# A minibinder against a cofactor biosynthesis domain

A tyrosine on a loop was the landmark of this site, offering both an aromatic face and a hydroxyl group to a partner. It belonged to our target, a dinitrogenase iron-molybdenum cofactor biosynthesis domain-containing protein from Bacillota. Nothing I describe was measured, since both the structures and their effects on binding were computed.

The target sequence was: MMIAAATEENGMSAVIPDTMERAKGVMLFDLETDDPPRFVTENLAKHIVEAQCEALLCGFIYDTQFFETVAGAGVTRYLAAGLTVEEAVTAMNAYQLNMIPDYVGGPGCSDHGHDHEDCGCEKS

The 91-residue starting binder was: MEKIDEEAEEIMSGRIRLLMKWKKIVIKEIKKYEDDKSKILELLNELEKLKQENIEEYKKLKEKGVPETYIEHYDAVLGEFDAYLEKVLSQ

Modelled complex:
């Protein structure tokens, strides 16, 4: 299972920032192998897709193109802001993280008459 | 007091992962065959059978007792998958 985690620094103990756009890079790692984790700082969406990541652990996503590229490739996004990468993986495996349905302000977040704080969307 | 069945919890985890995996596969295959409606329809028909079998197992697992977060997660993944399929069928 290839996982991507958005962080401000290289390391599995690094904290996931509140927004995807604050990340300096993405940790890429496989839960099923002993391969060392990688940290990439450029072309983040391209690397996530090419590594065949099943999940992305990140904060809120404001970049429309980034979200559409990652989601369009079938990568599931999890809201993990404030957790370390290790903590986020543990929470993901226990299904304690909310999925991010859309970029902030996107169509998947526009539920008139309903407020979904746990959906990873900007509150109205 | 919720009754949590640990075996049902583990099987539910596998059902969620299958949905996530099928979503990725379908996205890639539909993009590959965009001009071949017969192949797209055949793929979607086979997928619908698999999806319904997964949903029936999900209902049984809910009755055995799994954490609420697993139910919410399954419903979210299925909803995203169904929205994609509706978009494909409307084209």
């Amino acid at each position: 299972m290839m996982i991507a985690a958005a962080t401000e620094e290289n390391g599995m103990s690094a904290v996931i920032p509140d927004t995807m756009e604050r990340a300096k890079g993405v940790m890429l790692f496989d839960l099923e192998t002993d391969d060392p984790p990688r940290f990439v700082t450029e072309n983040l969406a391209k690397h996530i897709v090419e590594a065949q990541c099943e999940a992305l652990l990140c904060g809120f996503i404001y970049d429309t193109q980034f979200f559409e590229t990652v989601a369009g490739a079938g990568v599931t996004r999890y809201l993990a802001a404030g957790l370390t990468v290790e903590e986020a993986v543990t929470a993901m495996n226990a299904y304690q993280l909310n999925m991010i349905p859309d970029y902030v302000g996107g169509p998947g977040c526009s539920d008139h008459g309903h407020d979904h704080e746990d959906c990873g969307c900007e509150k109205s | 007091m919720e009754k949590i069945d640990e075996e049902a919890e583990e099987i539910m985890s596998g059902r969620i992962r299958l949905l996530m995996k099928w979503k990725k596969i379908v996205i890639k295959e539909i993009k590959k065959y965009e001009d071949d409606k017969s192949k797209i329809l055949e793929l979607l028909n086979e997928l619908e059978k698999l999806k319904q079998e997964n949903i029936e197992e999900y209902k049984k697992l809910k009755e055995k007792g799994v954490p609420e977060t697993y139910i919410e997660h399954y419903d979210a993944v299925l909803g995203e998958f169904d929205a994609y399929l509706e978009k494909v069928l409307s084209q």

The binder's first helix laid Ser13 and Ile16 against that tyrosine, the target's Tyr95, and continued past the target's Thr76 and Gly74. Its third helix also met Tyr95, along with the target's Tyr78 and Arg77. A script chose substitutions in the binder, and each variant was compared with the working design, the best one up to that point.

## Around the target's Tyr95

Introducing phenylalanine in place of Ile16 lowered the predicted affinity. Isoleucine had packed against the target's Tyr95, whereas the variant had no reliable placement. Perhaps the larger, rigid ring fitted this space poorly.

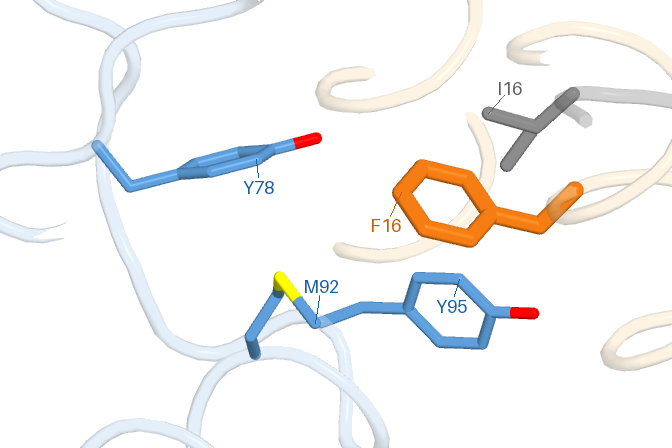
Phenylalanine in place of Ile16 near the target's Tyr78, Met92 and Tyr95, with the old side chain gray, the new one orange and target residues blue. Each close-up shows one of several predicted models, with close polar atoms joined by dashes; a bond that most other predictions lack is treated as absent in the text.

The way I saw it, asparagine in place of His73 was a predicted gain for binding. The smaller amide kept histidine's packing against the target's Tyr78 and Tyr95 and added a hydrogen bond to its Leu97 backbone, which may explain the gain. The binder's Met20 also reached the target's Met1. This became the working design.

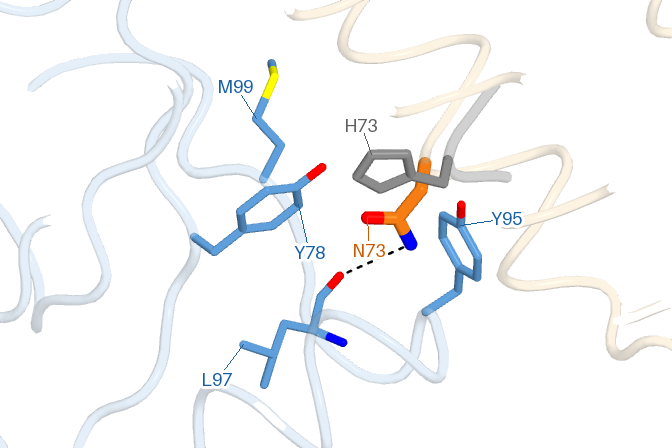
Asparagine in place of His73, with the target's Tyr78, Tyr95, Leu97 and Met99.

## Along the target's Gly74 to Tyr78, and its flanks

For modelled binding, tryptophan in place of Tyr84 was very harmful. The tyrosine had no persistent target contact, so the contacts did not explain why the variant failed to settle into a pose.

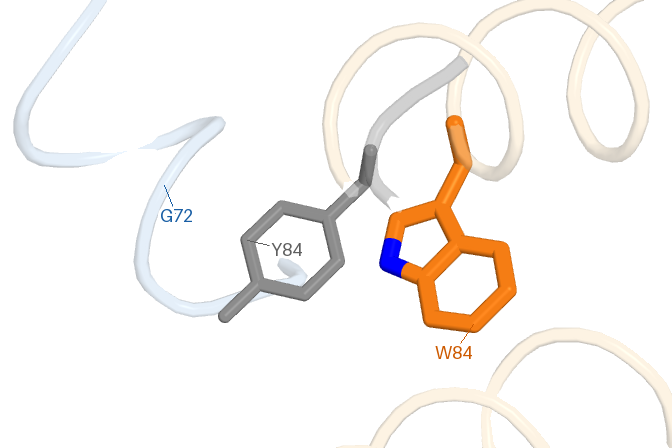
Tryptophan in place of Tyr84, overlaid on the earlier pose near the target's Gly72.

Once aspartate stood in place of Lys23, the predicted interaction was severely undermined. Lysine had lain against the target's Gly74 and hydrogen-bonded to Thr76, despite the nearby positive Arg77. An acid might have seemed a better neighbor for arginine, yet no convincing complex emerged.

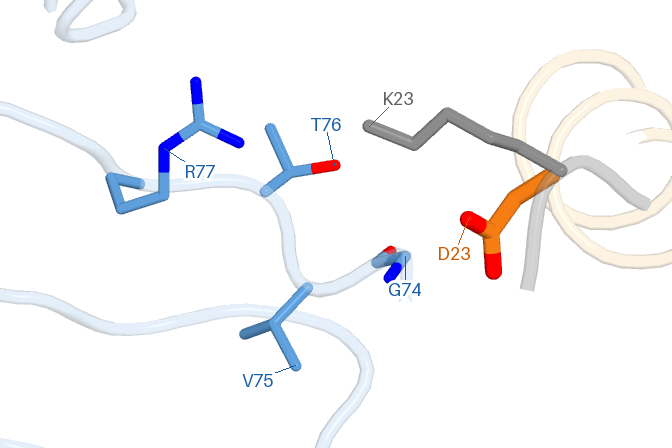
Aspartate in place of Lys23, overlaid on the earlier pose beside the target's Gly74 to Arg77.

Introducing glutamine in place of Lys23 sharply lowered the expected affinity. Glutamine could donate hydrogen bonds without repelling the target's Arg77, but the docking became uncertain. Relieving that repulsion apparently did not make up for losing lysine.

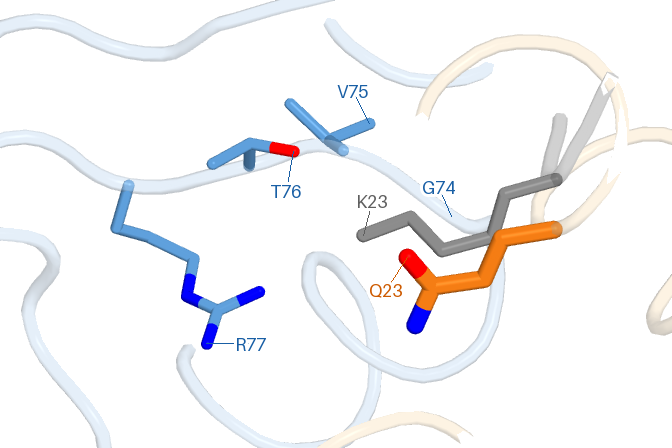
Glutamine in place of Lys23, beside the target's Gly74 to Arg77.

As I read the prediction, glutamate in place of Met20 was a heavy loss. Methionine had nestled against the target's Met1 and Tyr78, where a charge would probably be costly to bury. The variant found no dependable pose.

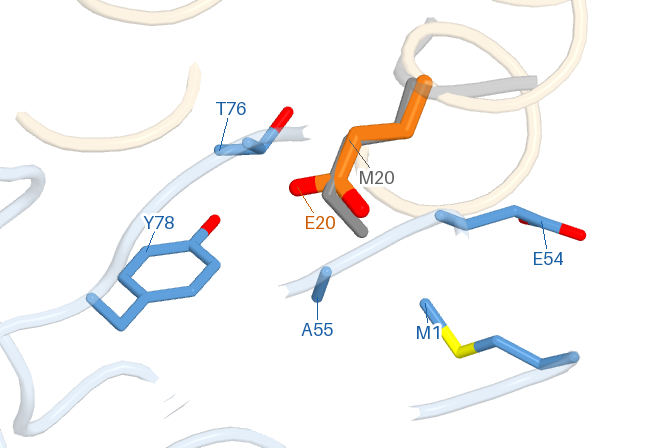
Glutamate in place of Met20, overlaid on the earlier pose near the target's Met1, Thr76 and Tyr78.

For computed binding, isoleucine in place of Glu80 was very damaging. Glutamate had formed a salt bridge with the target's Arg77 and touched Met99. Isoleucine could not pair with a charge, which plausibly explained why the binder lost its clear placement.

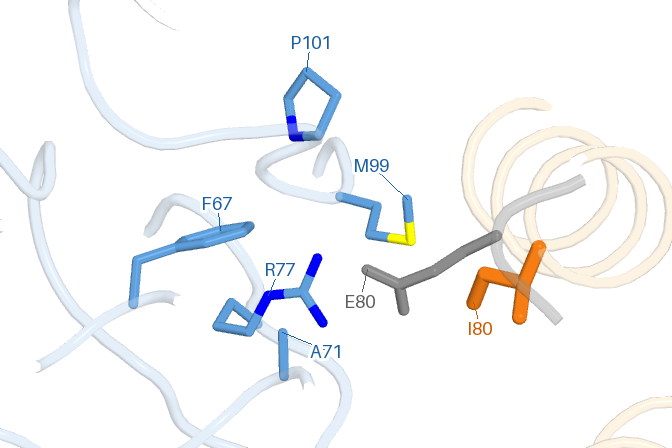
Isoleucine in place of Glu80, overlaid on the earlier pose near the target's Arg77 and Met99.

With arginine in place of Lys23, the modelled interaction was badly weakened, and the pose was again doubtful. Positive charge alone was therefore insufficient. Taking all three replacements together, I inferred that lysine's slender chain and compact amine suited the target's Gly74 and Thr76.

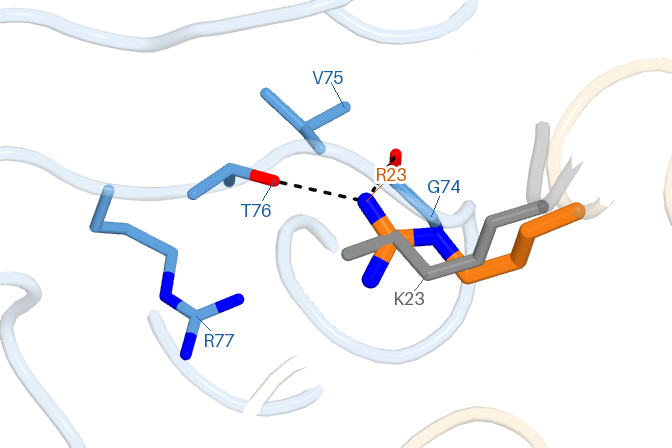
Arginine in place of Lys23, beside the target's Gly74 to Arg77.

Introducing glutamate in place of Lys24 greatly reduced the predicted affinity. Lysine had rested against the target's Gln52, Cys53, Glu54 and Gly74. The variant had no credible pose, possibly because it brought an acid up to Glu54.

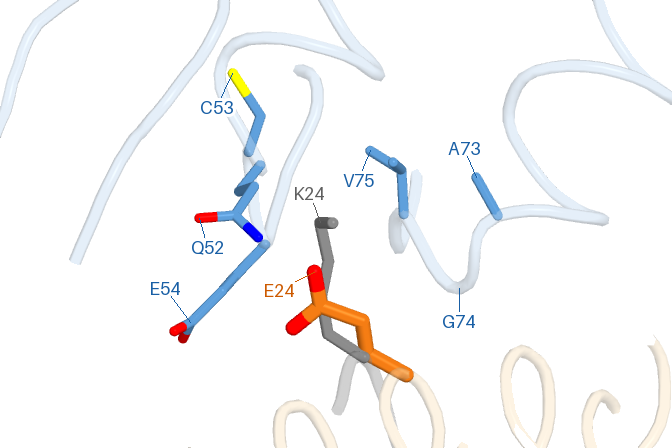
Glutamate in place of Lys24, with the target's Gln52, Cys53, Glu54 and Gly74.

To my eye, leucine in place of Tyr84 was a major predicted loss. As with tryptophan, the placement became unreliable without any steady contact to lose. Tyrosine may have supported the binder's own structure, but that was a guess.

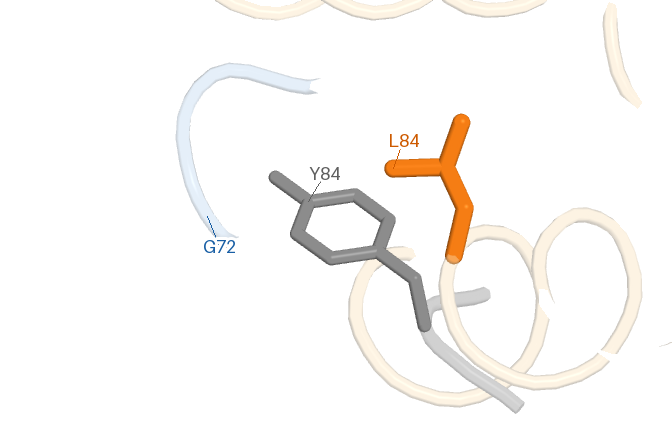
Leucine in place of Tyr84, near the target's Gly72.

For predicted binding, asparagine in place of Met20 was highly detrimental and left the complex ill defined. Even an uncharged polar side chain failed here, suggesting that the target's Met1 and Tyr78 favored methionine's long, nonpolar surface.

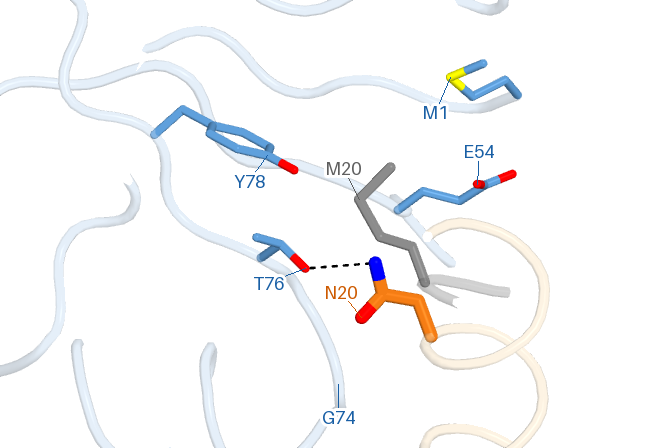
Asparagine in place of Met20, with the target's Met1, Thr76 and Tyr78.

## Beside the target's Met99

Once leucine was put in place of Ala76, the computed interaction deteriorated badly. Alanine's methyl group had already reached the target's Met99, so leucine probably lacked room. No trustworthy pose remained.

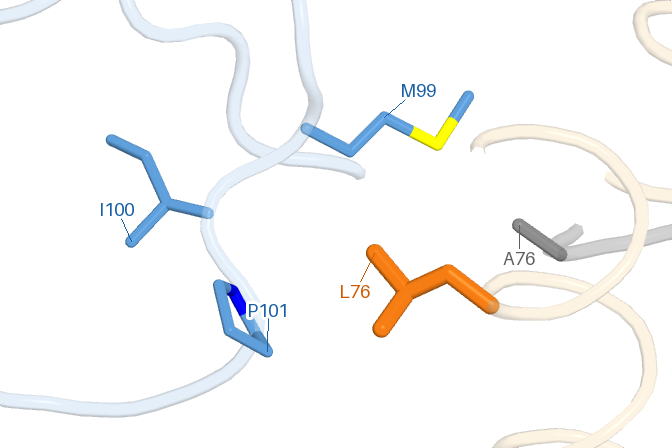
Leucine in place of Ala76, with the target's Met99, Ile100 and Pro101.

Introducing aspartate in place of Glu80 raised the predicted affinity. The shorter acid retained both the salt bridge to the target's Arg77 and the contact with Met99. Elsewhere, the binder's Lys21 formed a salt bridge with the target's Glu54, its Arg17 hydrogen-bonded to Asn93, and its Tyr84 met Gly72. In exchange, its Lys24 left the target's Gln52 and its Asn73 lost the bond to Leu97. I suspected that the shorter reach let the helices seat better. Asp80 joined Asn73 in the working design.

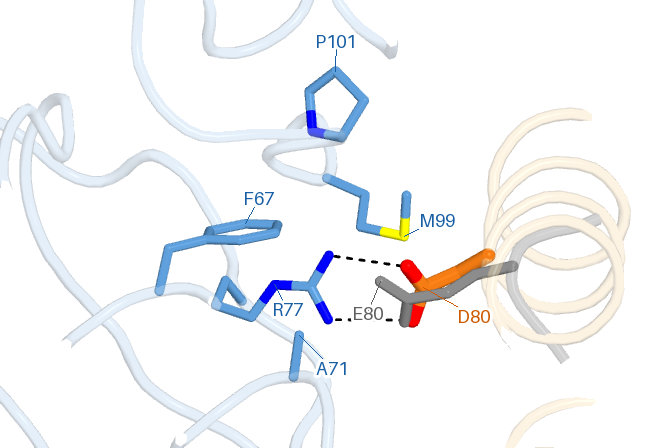
Aspartate in place of Glu80, with the target's Arg77 and Met99.

## The outskirts of the first helix

The way I saw it, isoleucine in place of Lys21 was a non-event for predicted binding. It still touched the target's Glu54 but gave up the salt bridge, which thus seemed dispensable. The binder's Arg17 also lost its bond to the target's Asn93, and its Met20 left Met1. The working design kept lysine.

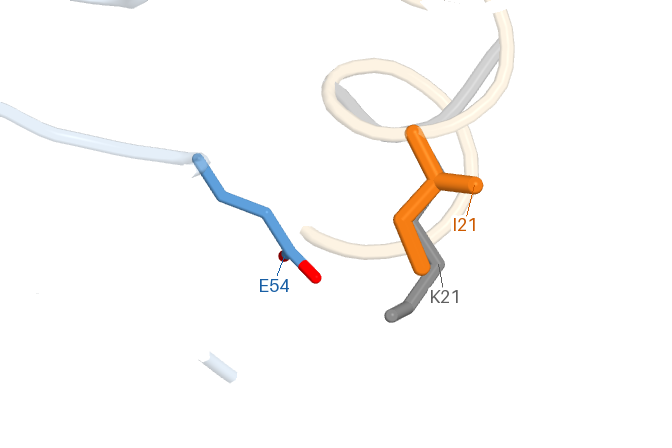
Isoleucine in place of Lys21, beside the target's Glu54.

For modelled binding, glycine in place of Lys28 was beneficial. Lysine had only grazed the target's Gln52, and glycine made no lasting contact. However, the binder's Lys24 now packed against and hydrogen-bonded to Gln52, while its Lys23 bonded to the target's Gly74 backbone. A salt bridge from the binder's Lys87 to the target's Glu68 disappeared. Glycine usually destabilizes a helix, but here it may have made room for its neighbors. It was carried forward.

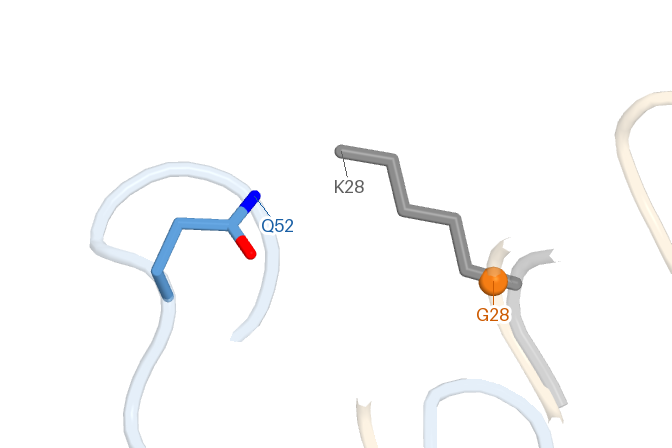
Glycine in place of Lys28, near the target's Gln52.

With lysine in place of Ile11, the predicted interaction was essentially preserved. Neither side chain engaged the target steadily. The binder's Arg17 gained a hydrogen bond to the target's Tyr95, while its Met20 lost touch with Met1. The substitution was not retained.

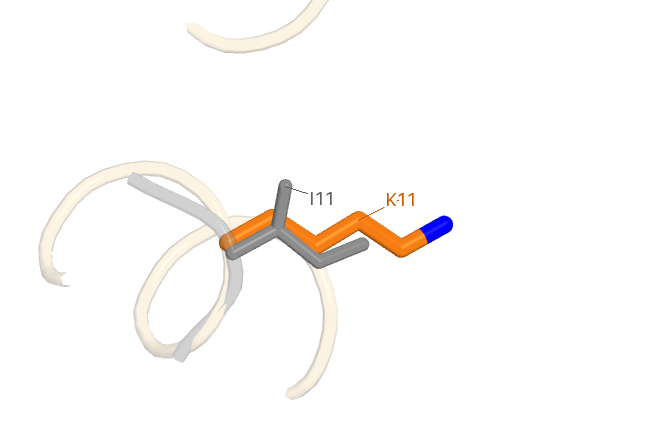
Lysine in place of Ile11, with no target residue close enough to draw.

## On and around the target's Tyr78

Introducing phenylalanine in place of Tyr74 on the binder cut the expected affinity steeply. Only a hydroxyl was removed, and neither ring had a stable target contact, so the interface offered no explanation.

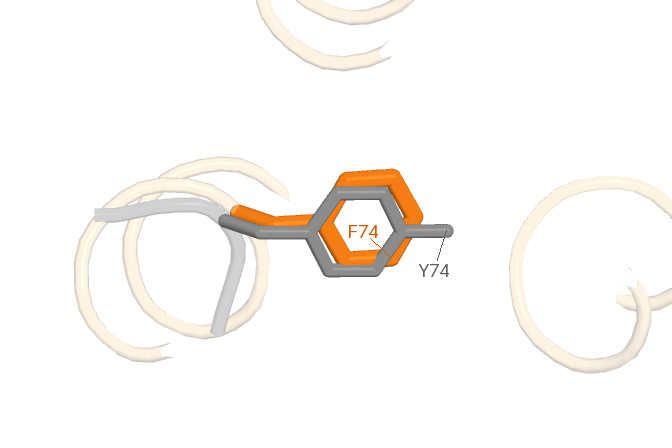
Phenylalanine in place of Tyr74, with no target residue close enough to draw.

In my reading, lysine in place of Met20 was a severe predicted loss. Methionine by then covered the target's Met1, Thr76 and Tyr78. Lysine had comparable length but gave no secure pose. Together with glutamate and asparagine, it suggested that this patch disfavored polar tips, whatever their charge.

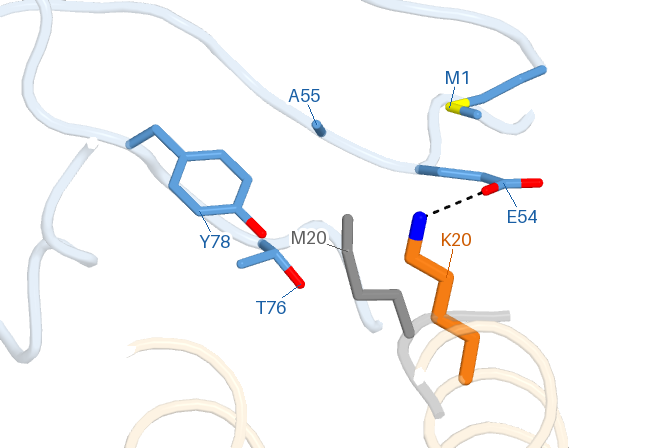
Lysine in place of Met20, with the target's Met1, Thr76 and Tyr78.

For computed binding, tyrosine in place of Val77 was very harmful. Valine had just brushed the target's Thr76, Tyr78 and Met99. Tyrosine hydrogen-bonded to Tyr78 and packed against Tyr78, Tyr95 and Met99, but the binder shifted. Its Lys23 and Tyr84 gained contact with the target's Gly74, and its Lys24 paired with Glu54. Meanwhile its Ser13 lost its hydrogen bonds to the target's Tyr95, and its Arg17 left Met1. The bulky ring seemed to buy new contacts by displacing more valuable ones.

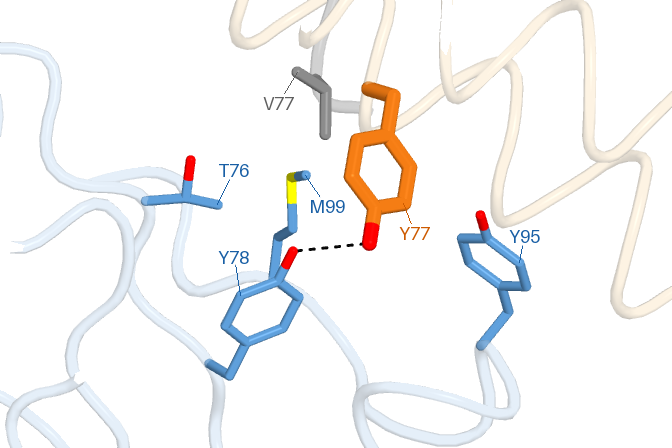
Tyrosine in place of Val77, with the target's Thr76, Tyr78, Tyr95 and Met99.

## The assembled interface

The best design overall combined Gly28, Asn73 and Asp80. It was predicted to bind far better than the start, with a confidently modelled interface.

Its sequence was: MEKIDEEAEEIMSGRIRLLMKWKKIVIGEIKKYEDDKSKILELLNELEKLKQENIEEYKKLKEKGVPETYIENYDAVLGDFDAYLEKVLSQ

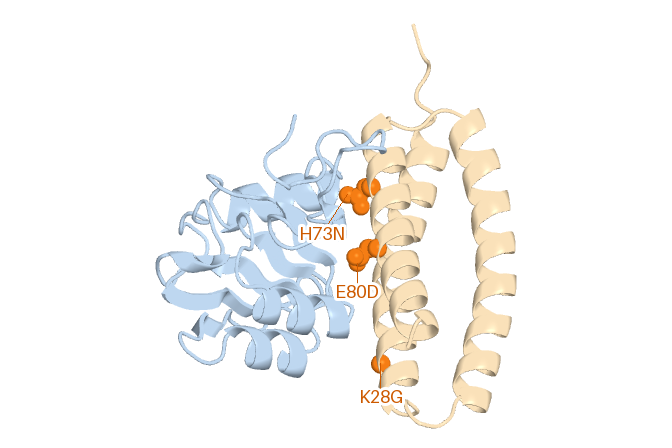
The final complex, with the target pale blue, the binder pale orange and side chains differing from the start as orange spheres.

So what did this target want? Around its Tyr95, the predictions favored a binder with hydrogen bonds from Ser13 and Thr69 and packing from Ile16 and Tyr70. They favored a compact amide at binder position 73, which ended up hydrogen-bonded to the target's Tyr78, and nonpolar methionine at position 20 over the target's Met1, Thr76 and Tyr78.

They also favored lysine at binder position 23 for the target's Gly74 and Thr76, lysine at 24 for its Gln52 to Glu54 stretch, and a short acid at 80 for its Arg77. Glycine was preferred to lysine at binder position 28, while positions 11 and 21 tolerated the changes tried.

The predictions argued against added bulk at binder positions 16, 76 and 77, polar groups at 20, an acid at 24 and losing the acid at 80. They also favored leaving the binder's Tyr74 and Tyr84 alone, although target contacts did not reveal why.